The target is an HPt domain-containing protein from Paracoccaceae, possibly a single domain of a longer chain, and the binder is a helical minibinder of 74 residues.

Target sequence: MNVMQHSDIIARKIAEIRPRFLAELSVRLDRFDVLRDQIDTVADPGPLLDELMQGAHRNSGLAATLGFHELGQLSHRAELAIRDHRATARPRPTSDLLDLIDDLLGEMALILQD

Starting design: SSLLDDLDYEERVKLLKKLLEKFTELVKNNNISEEIIDEFFTKLEAVAFDPTVETIEALVEYYEEVYEKVKKRQ

Predicted complex (target, then binder):
Amino acid sequence: MNVMQHSDIIARKIAEIRPRFLAELSVRLDRFDVLRDQIDTVADPGPLLDELMQGAHRNSGLAATLGFHELGQLSHRAELAIRDHRATARPRPTSDLLDLIDDLLGEMALILQD
Amino acid sequence: SSLLDDLDYEERVKLLKKLLEKFTELVKNNNISEEIIDEFFTKLEAVAFDPTVETIEALVEYYEEVYEKVKKRQ
């Protein structure tokens, strides 16, 4: 009878969390794609940006712990950039903000293609 | 969500990383039941999917409870 080592137990628990995180990430990416497309056409993208900001916040919760360091960083940067944009009077995001959002979407997609 | 204002991102990442490292050390150095390990990870997952003051406090308090139980057995 083999006794499982304590380090194996922790690694197993993290391996159990990872698929659930990725499933949530996949649902969020599908929603993010919709939001991103709508930003180009709606008169007031503010509410769409607010939803992106909230989702980016949720990405960052455990991303770094699960080894998704770039996802965590891009999610945080996008969250802050959206917040800062929303504090201005301008309704339209700058090209720099859209590029950052697109970078976040790209990282989410890259993770999920595996 | 609106509860982001309680802790900034970098502090949350550092806290969760430190708690996982400390809990891993506790498990490596002690005979911790699988039920306790399962509960810690349940609370860790709750933070992952909804990082609020409430979920983070529940995780921290649980770690501290386990730590004190282990300390008493020594």

The binder lays its first two helices across a helical face of the target. From helix 1, Tyr9 rests on target Ser60, Gly72 and His76, Leu16 on Leu62, and Phe23 on Ile10. Helix 2 sets Phe41 among target Ile10, Lys13, Ile14 and Ile17, and Phe49 against Arg20, Phe21 and Glu24. Binder Glu34, Asp38 and Glu45 form salt bridges with target Arg12, Lys13 and Arg20, respectively. All structures and outcomes here are predictions, with no measured affinities behind them.

## Mutant 1

Pro51Phe is predicted to be beneficial. In the loop after helix 2, proline touches target His57 and Gly61, whereas phenylalanine covers Ser60, Gly61 and Ala64, small residues that leave room for a ring. The pose shifts too: binder Leu44 moves from target Leu62 to Thr65, Leu16 reaches Ala64, and Ala48 meets Phe21, while Glu45 and Phe49 lose some packing. The gain may therefore partly reflect this reseating. This becomes the working design.

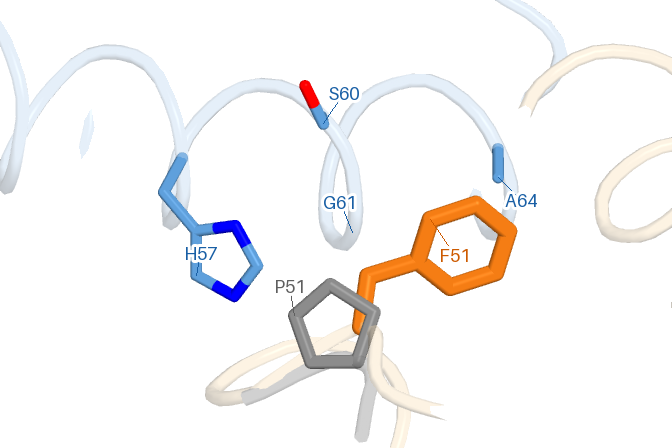
Pro51Phe near target His57, Ser60, Gly61 and Ala64, with the old binder laid onto the new pose, the old side chain gray, the new one orange and target residues blue. Throughout, dashed lines are the polar contacts of just the one model drawn; a bond that most other predictions lack is treated as absent in the text.

## Mutant 2

With Asn30Arg, Phe41Gln and Glu45Arg, predicted affinity falls. Glutamine keeps the contact with target Lys13 but gives up Ile10 and Ile14, and binder Arg45 replaces a salt bridge to target Arg20 with a like charge. Either could account for the loss. Binder Arg30, in a loop, finds no steady partner. The working design stands.

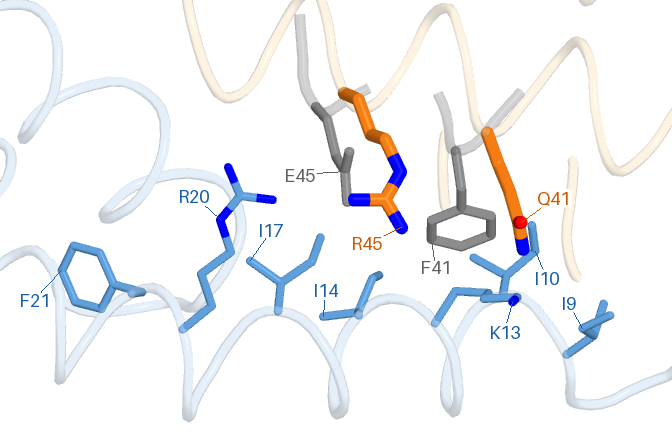
Phe41Gln and Glu45Arg beside target Ile10, Lys13, Ile14 and Arg20.

## Mutant 3

Phe49Tyr with Glu54Lys outperforms the working design in silico. The ring still lies on target Arg58, but now also packs against Glu24 and hydrogen-bonds to it through the new hydroxyl. Binder position 54, in helix 3, stays clear of the target, so tyrosine is the likelier contributor. Both mutations are kept.

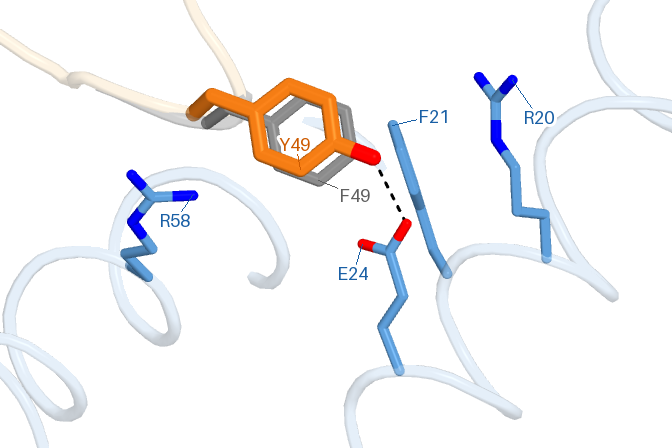
Phe49Tyr among target Arg20, Phe21, Glu24 and Arg58.

## Mutant 4

Leu16Gln, Ala48Gly and Thr52Val together are predicted to be strongly deleterious, and are dropped. Binder Leu16 packs on target Ala64 in the working design, Ala48 grazes Arg58, Gly61, Leu62 and Thr65, and Thr52 brushes His57. The mutant has no reliable pose, so I cannot say which change matters.

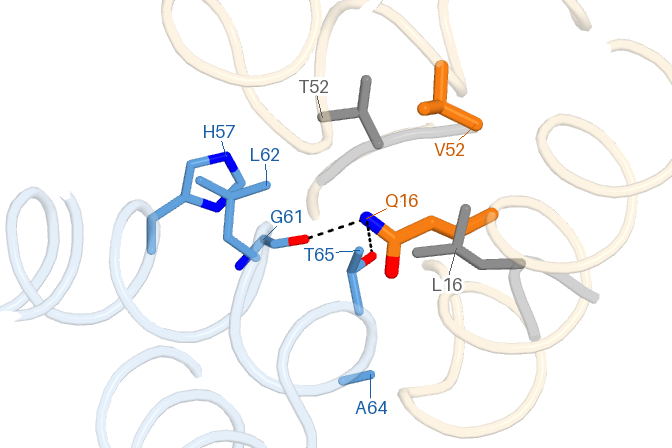
Leu16Gln and Thr52Val with target His57, Leu62, Ala64 and Thr65.

## Mutant 5

Leu7Met with Ala48Gly is expected to hurt badly, again leaving the binder's placement uncertain. Binder Leu7 is a loop residue without a steady target contact, which turns suspicion toward the glycine in helix 2. Neither is retained.

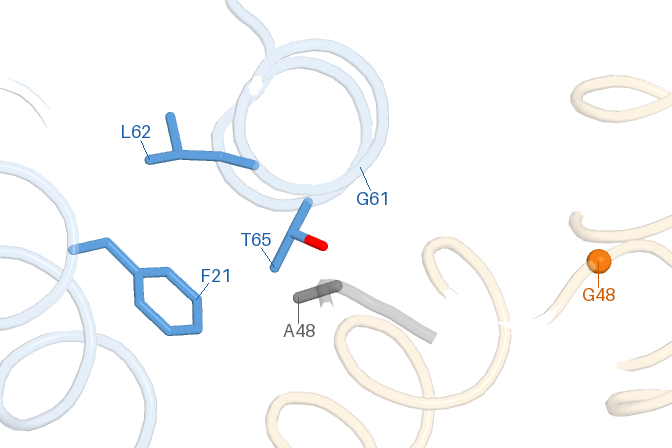
Ala48Gly, laid onto the earlier pose, near target Phe21, Gly61, Leu62 and Thr65.

## Mutant 6

Ala48Gly alone sends predicted affinity sharply down, with no dependable pose, and is set aside. In this background, then, removing one methyl group is enough. The alanine's light contacts around target Gly61 and Leu62 hardly explain so large a loss; glycine's greater flexibility may loosen the end of helix 2 in this sequence.

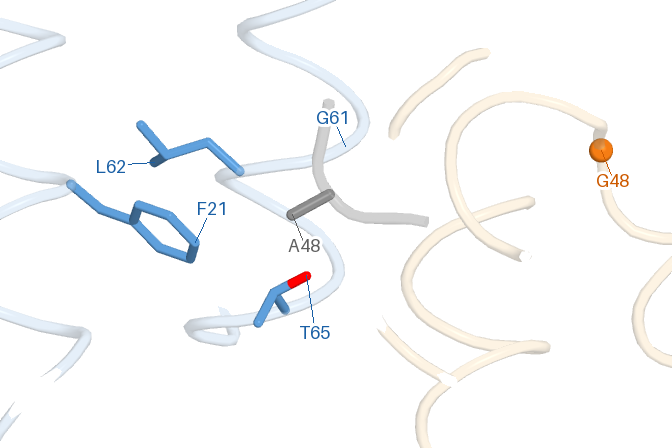
Ala48Gly on the earlier pose, facing target Gly61 and Leu62.

## Mutant 7

Ala48Gly with Glu61Asp underperforms heavily in silico. Binder Glu61, in helix 3, has no lasting contact with the target, and shortening it does not restore a convincing complex. The working design is unchanged.

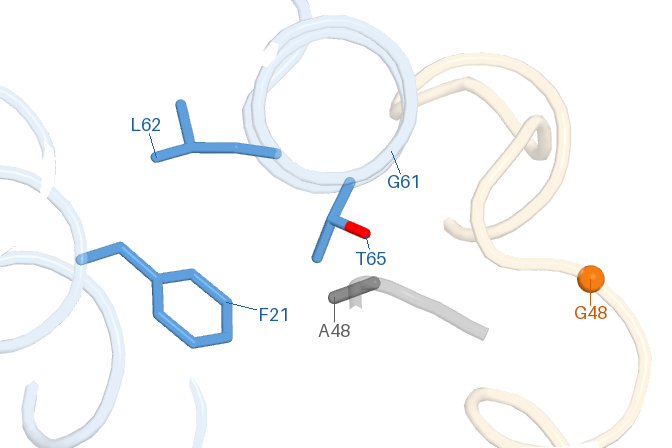
Ala48Gly superposed on the earlier pose beside target Phe21, Gly61 and Leu62.

## Mutant 8

Pairing Ala48Gly with Glu57Arg is also expected to hurt greatly. This charge reversal in binder helix 3 lies outside the interface, and the docking remains unresolved, as with the glycine alone. The pair is discarded.

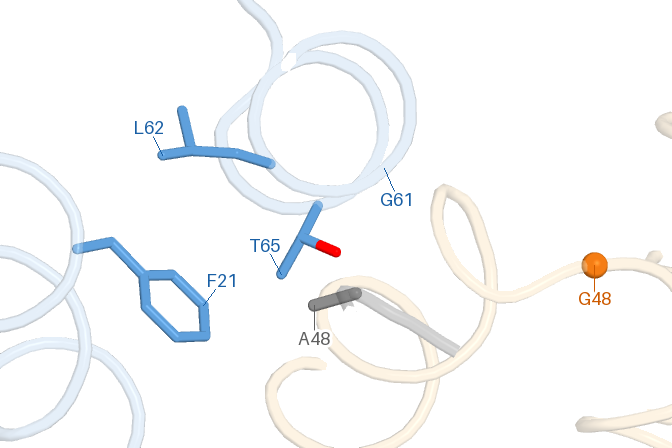
Ala48Gly overlaid on the earlier pose, with target Gly61, Leu62 and Thr65.

## Mutant 9

For Phe23Ser, Asn30His and Asn31Tyr, predicted affinity falls steeply and no trustworthy pose emerges. Neither loop asparagine holds the target steadily, but binder Phe23 packs on target Ile10. Replacing that ring with a small polar group may cost both this contact and support within the binder. None is kept.

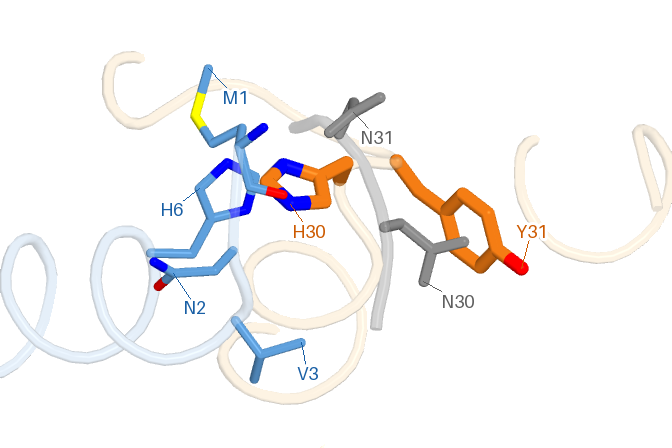
Asn30His and Asn31Tyr, laid onto the earlier pose, near target Met1, Asn2, Val3 and His6.

## Mutant 10

Tyr9Pro with Glu45Val is predicted to be severely deleterious, and is rejected. Proline removes the ring lying on target Ser60, Gly72 and His76, and could disturb helix 1. Valine cannot make the salt bridge to target Arg20. Without a credible pose, the two effects cannot be separated.

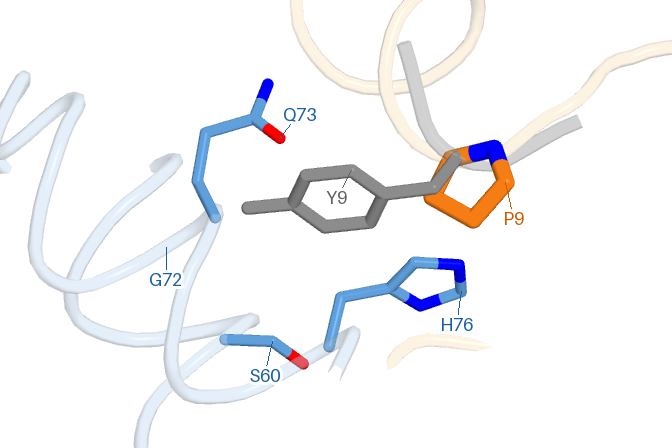
Tyr9Pro on the earlier pose, opposite target Ser60, Gly72, Gln73 and His76.

## Mutant 11

Lys28Glu, Phe41Gln and Asp50Tyr underperform by a wide margin in silico, with no well-defined complex. All alter contacting residues: binder Lys28 rests on target Ser7, Phe41 on Ile10, Lys13 and Ile17, and Asp50 hydrogen-bonds to His57. Glutamine at 41 has now featured in two losses, consistent with a hydrophobic preference, though never on its own. The working design stays.

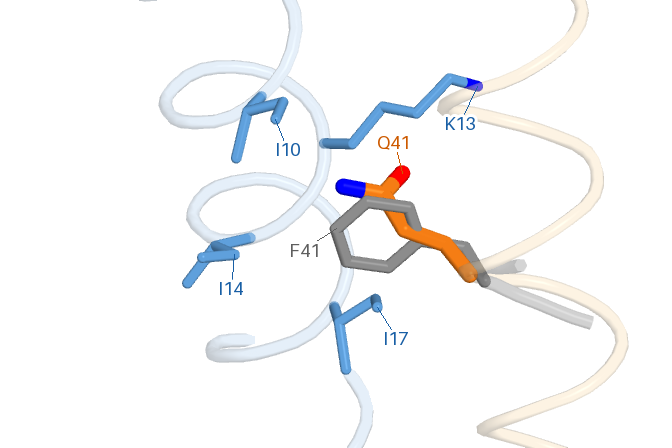
Phe41Gln, laid onto the earlier pose, among target Ile10, Lys13, Ile14 and Ile17.

## Mutant 12

Glu10Thr with Asp38Trp is expected to hurt. In helix 1, threonine preserves the hydrogen bond to target Gln73, and binder Tyr9 gains one to the Ser60 backbone. In helix 2, tryptophan merely packs on target Lys13 where aspartate paired with its charge, which is the more probable cost. Neither is carried forward.

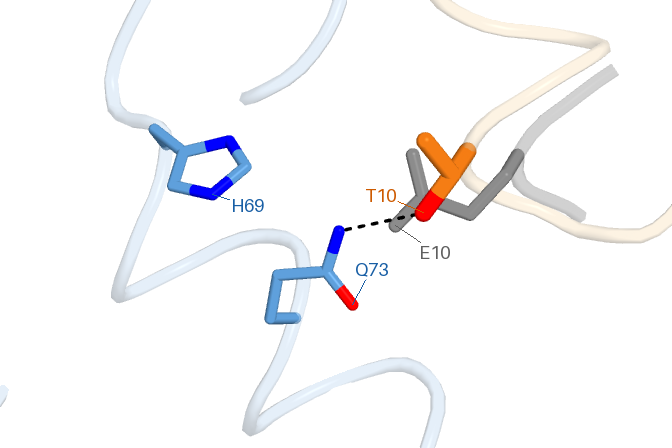
Glu10Thr beside target His69 and Gln73.

## Mutant 13

With Asn31Asp, Val47Ala and Ala48Gly, predicted affinity rises. Binder Gly48 now makes a backbone-to-backbone hydrogen bond with target Leu62, Ala47 gives up valine's glancing contact with Gly61, and Asp31 just reaches His6. Elsewhere, binder Tyr9 bonds to the backbone of target Ser60 and Val13 packs on Ala64, while Leu16 and Phe51 leave Ala64 and Leu44 leaves Thr65.

The glycine that was so costly before thus depends on its context. Perhaps trimming the neighboring valine lets the backbone approach closely enough to bond, although Asn31Asp may contribute. All three enter the working design.

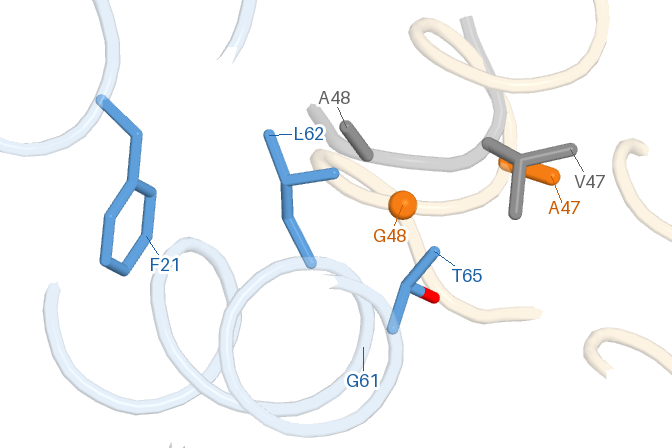
Val47Ala and Ala48Gly against target Phe21, Gly61, Leu62 and Thr65.

## Mutant 14

Ile32Leu, Tyr49Glu and Asp50Asn are predicted to be deleterious. Binder Tyr49 packs on target Phe21, Glu24, Arg58 and Leu62 and hydrogen-bonds to Glu24; glutamate loses all this and puts acid beside acid. The loop mutations also forfeit hydrogen bonds, from position 32 to target His6 and from 50 to His57, so the cost may be shared. The set is dropped.

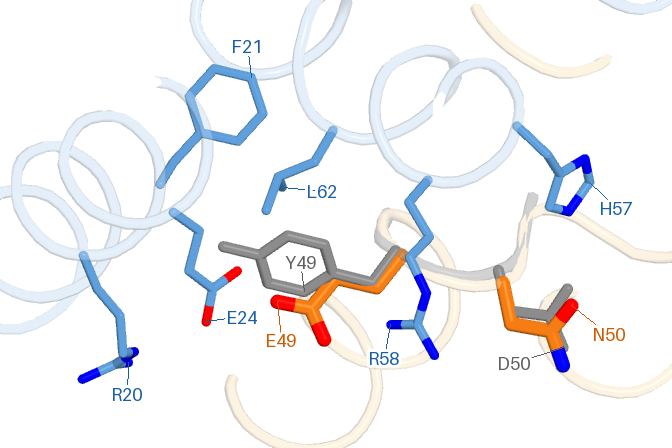
Tyr49Glu and Asp50Asn near target Phe21, Glu24, His57 and Arg58.

## Mutant 15

Tyr49Glu with Glu65Lys lowers predicted affinity and is not kept. Binder position 65, in helix 3, makes no steady target contact with either side chain. That points more clearly to the lost ring and to repulsion from target Glu24.

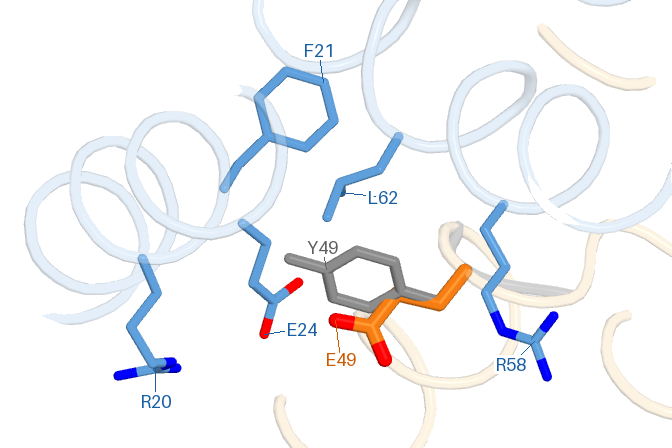
Tyr49Glu facing target Phe21, Glu24, Arg58 and Leu62.

## Mutant 16

Asp6Ser with Tyr9Trp is expected to help. Tryptophan gives up tyrosine's hydrogen bonds to the backbone of target Ser60 and Gly72, yet keeps the packing on Ser60, Gly72, Gln73 and His76 and extends it to Ala64 and His69. Broader coverage seems to outweigh the lost bonds, since binder position 6 stays off the target. Both join the working design.

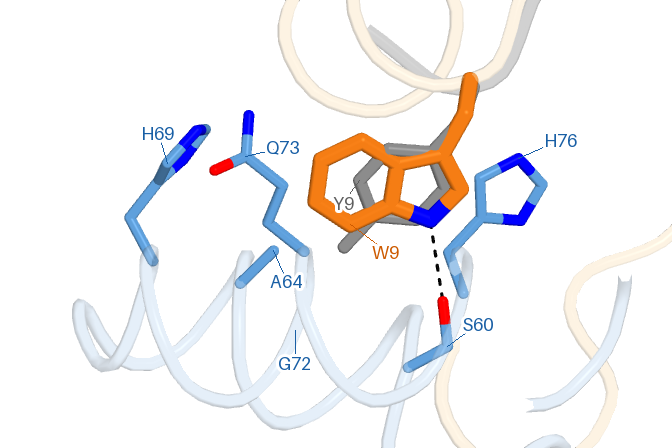
Tyr9Trp over target Ser60, Ala64, His69, Gly72, Gln73 and His76.

## Mutant 17

Tyr49Glu with Phe51Ile underperforms in silico. Isoleucine still covers target Gly61, and binder Gly48 gains a backbone hydrogen bond to that residue. Binder Glu49 retains some packing on target Leu62 but again sits close to Glu24, the likelier source of the loss. The working design holds.

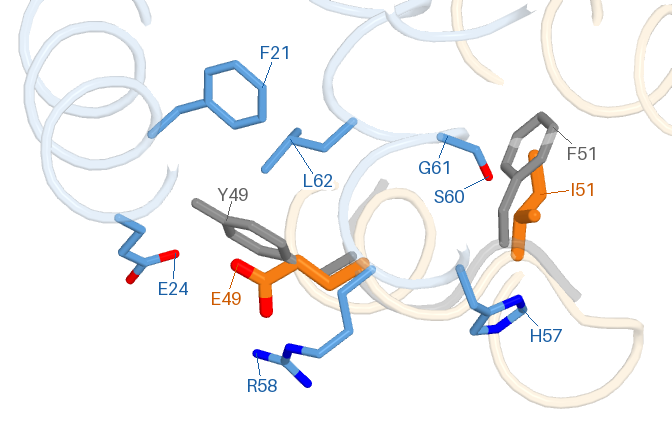
Tyr49Glu and Phe51Ile with target Glu24, Arg58, Gly61 and Leu62.

## Mutant 18

Asp38Tyr with Tyr49Glu brings a large fall in predicted affinity. Binder Tyr38 only skims target Lys13, so a salt bridge disappears while Glu49 confronts target Glu24. The two electrostatic penalties plausibly add up, and both mutations are discarded.

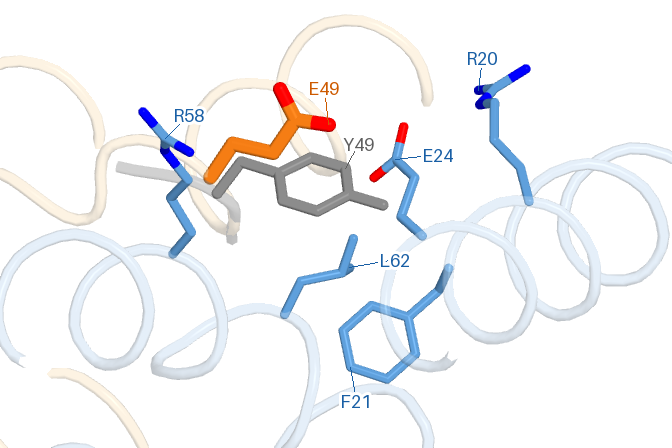
Tyr49Glu next to target Arg20, Phe21, Glu24 and Arg58.

## Mutant 19

Leu16Glu with Phe51Ile is predicted to be strongly deleterious. Leucine packs on target Thr65, whereas glutamate makes only faint contact with Leu62 and Thr65. Binder Lys17 and Gly48 lose their hydrogen bonds to the backbone of target Ala64 and Leu62, and Tyr49 leaves Phe21. Since Ile51 still rests on target Gly61, I suspect the charge placed in a largely nonpolar spot. Neither is adopted.

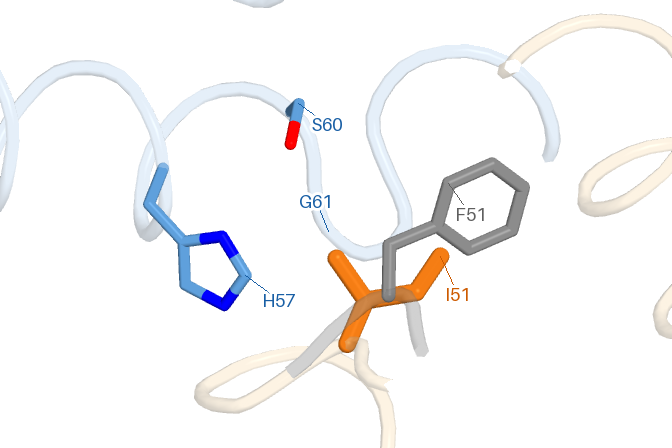
Phe51Ile near target His57, Ser60 and Gly61.

## What this target wants

The best design overall is mutant 16, carrying Asp6Ser, Tyr9Trp, Asn31Asp, Val47Ala, Ala48Gly, Phe49Tyr, Pro51Phe and Glu54Lys. It far outperforms the start in silico, with a confidently modelled interface.

Final design: SSLLDSLDWEERVKLLKKLLEKFTELVKNNDISEEIIDEFFTKLEAAGYDFTVKTIEALVEYYEEVYEKVKKRQ

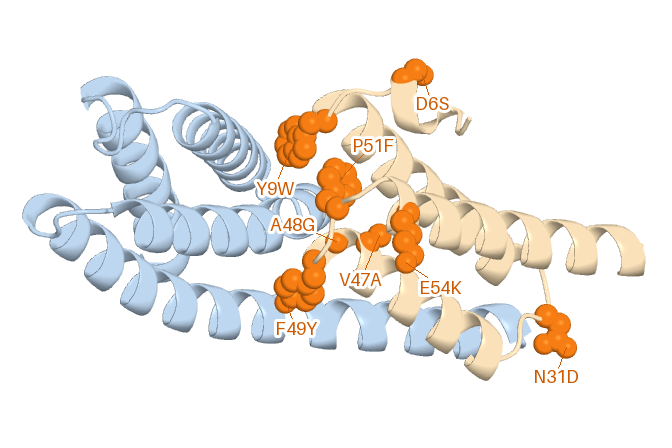
The final complex, with the target pale blue, the binder pale orange and side chains that differ from the start as orange spheres.

The predictions favor aromatic side chains at four binder positions: tryptophan at 9, spanning target Ser60 to His76; phenylalanine at 41, against Ile10, Lys13 and Ile14; tyrosine at 49, packing by Phe21 and bonding to Glu24; and phenylalanine at 51, over Gly61. Nonpolar Val13 and Leu16 cover target Ala64 and Thr65.

They also favor keeping binder Asp38 and Glu45 acidic, opposite target Lys13 and Arg20. The Glu34 bridge to target Arg12 persists, though untested, and binder Glu10 and Asp50 add hydrogen bonds to target His69 and Gln73, and to His57, respectively. Glycine at 48 is favored only in the company of Ala47 and Asp31.

The changes to avoid, mostly judged from combined mutations, are an acid at binder position 49 or 16, a positive charge at 45, aromatics in place of Asp38, polar replacements for Phe23 or Phe41, and proline at 9.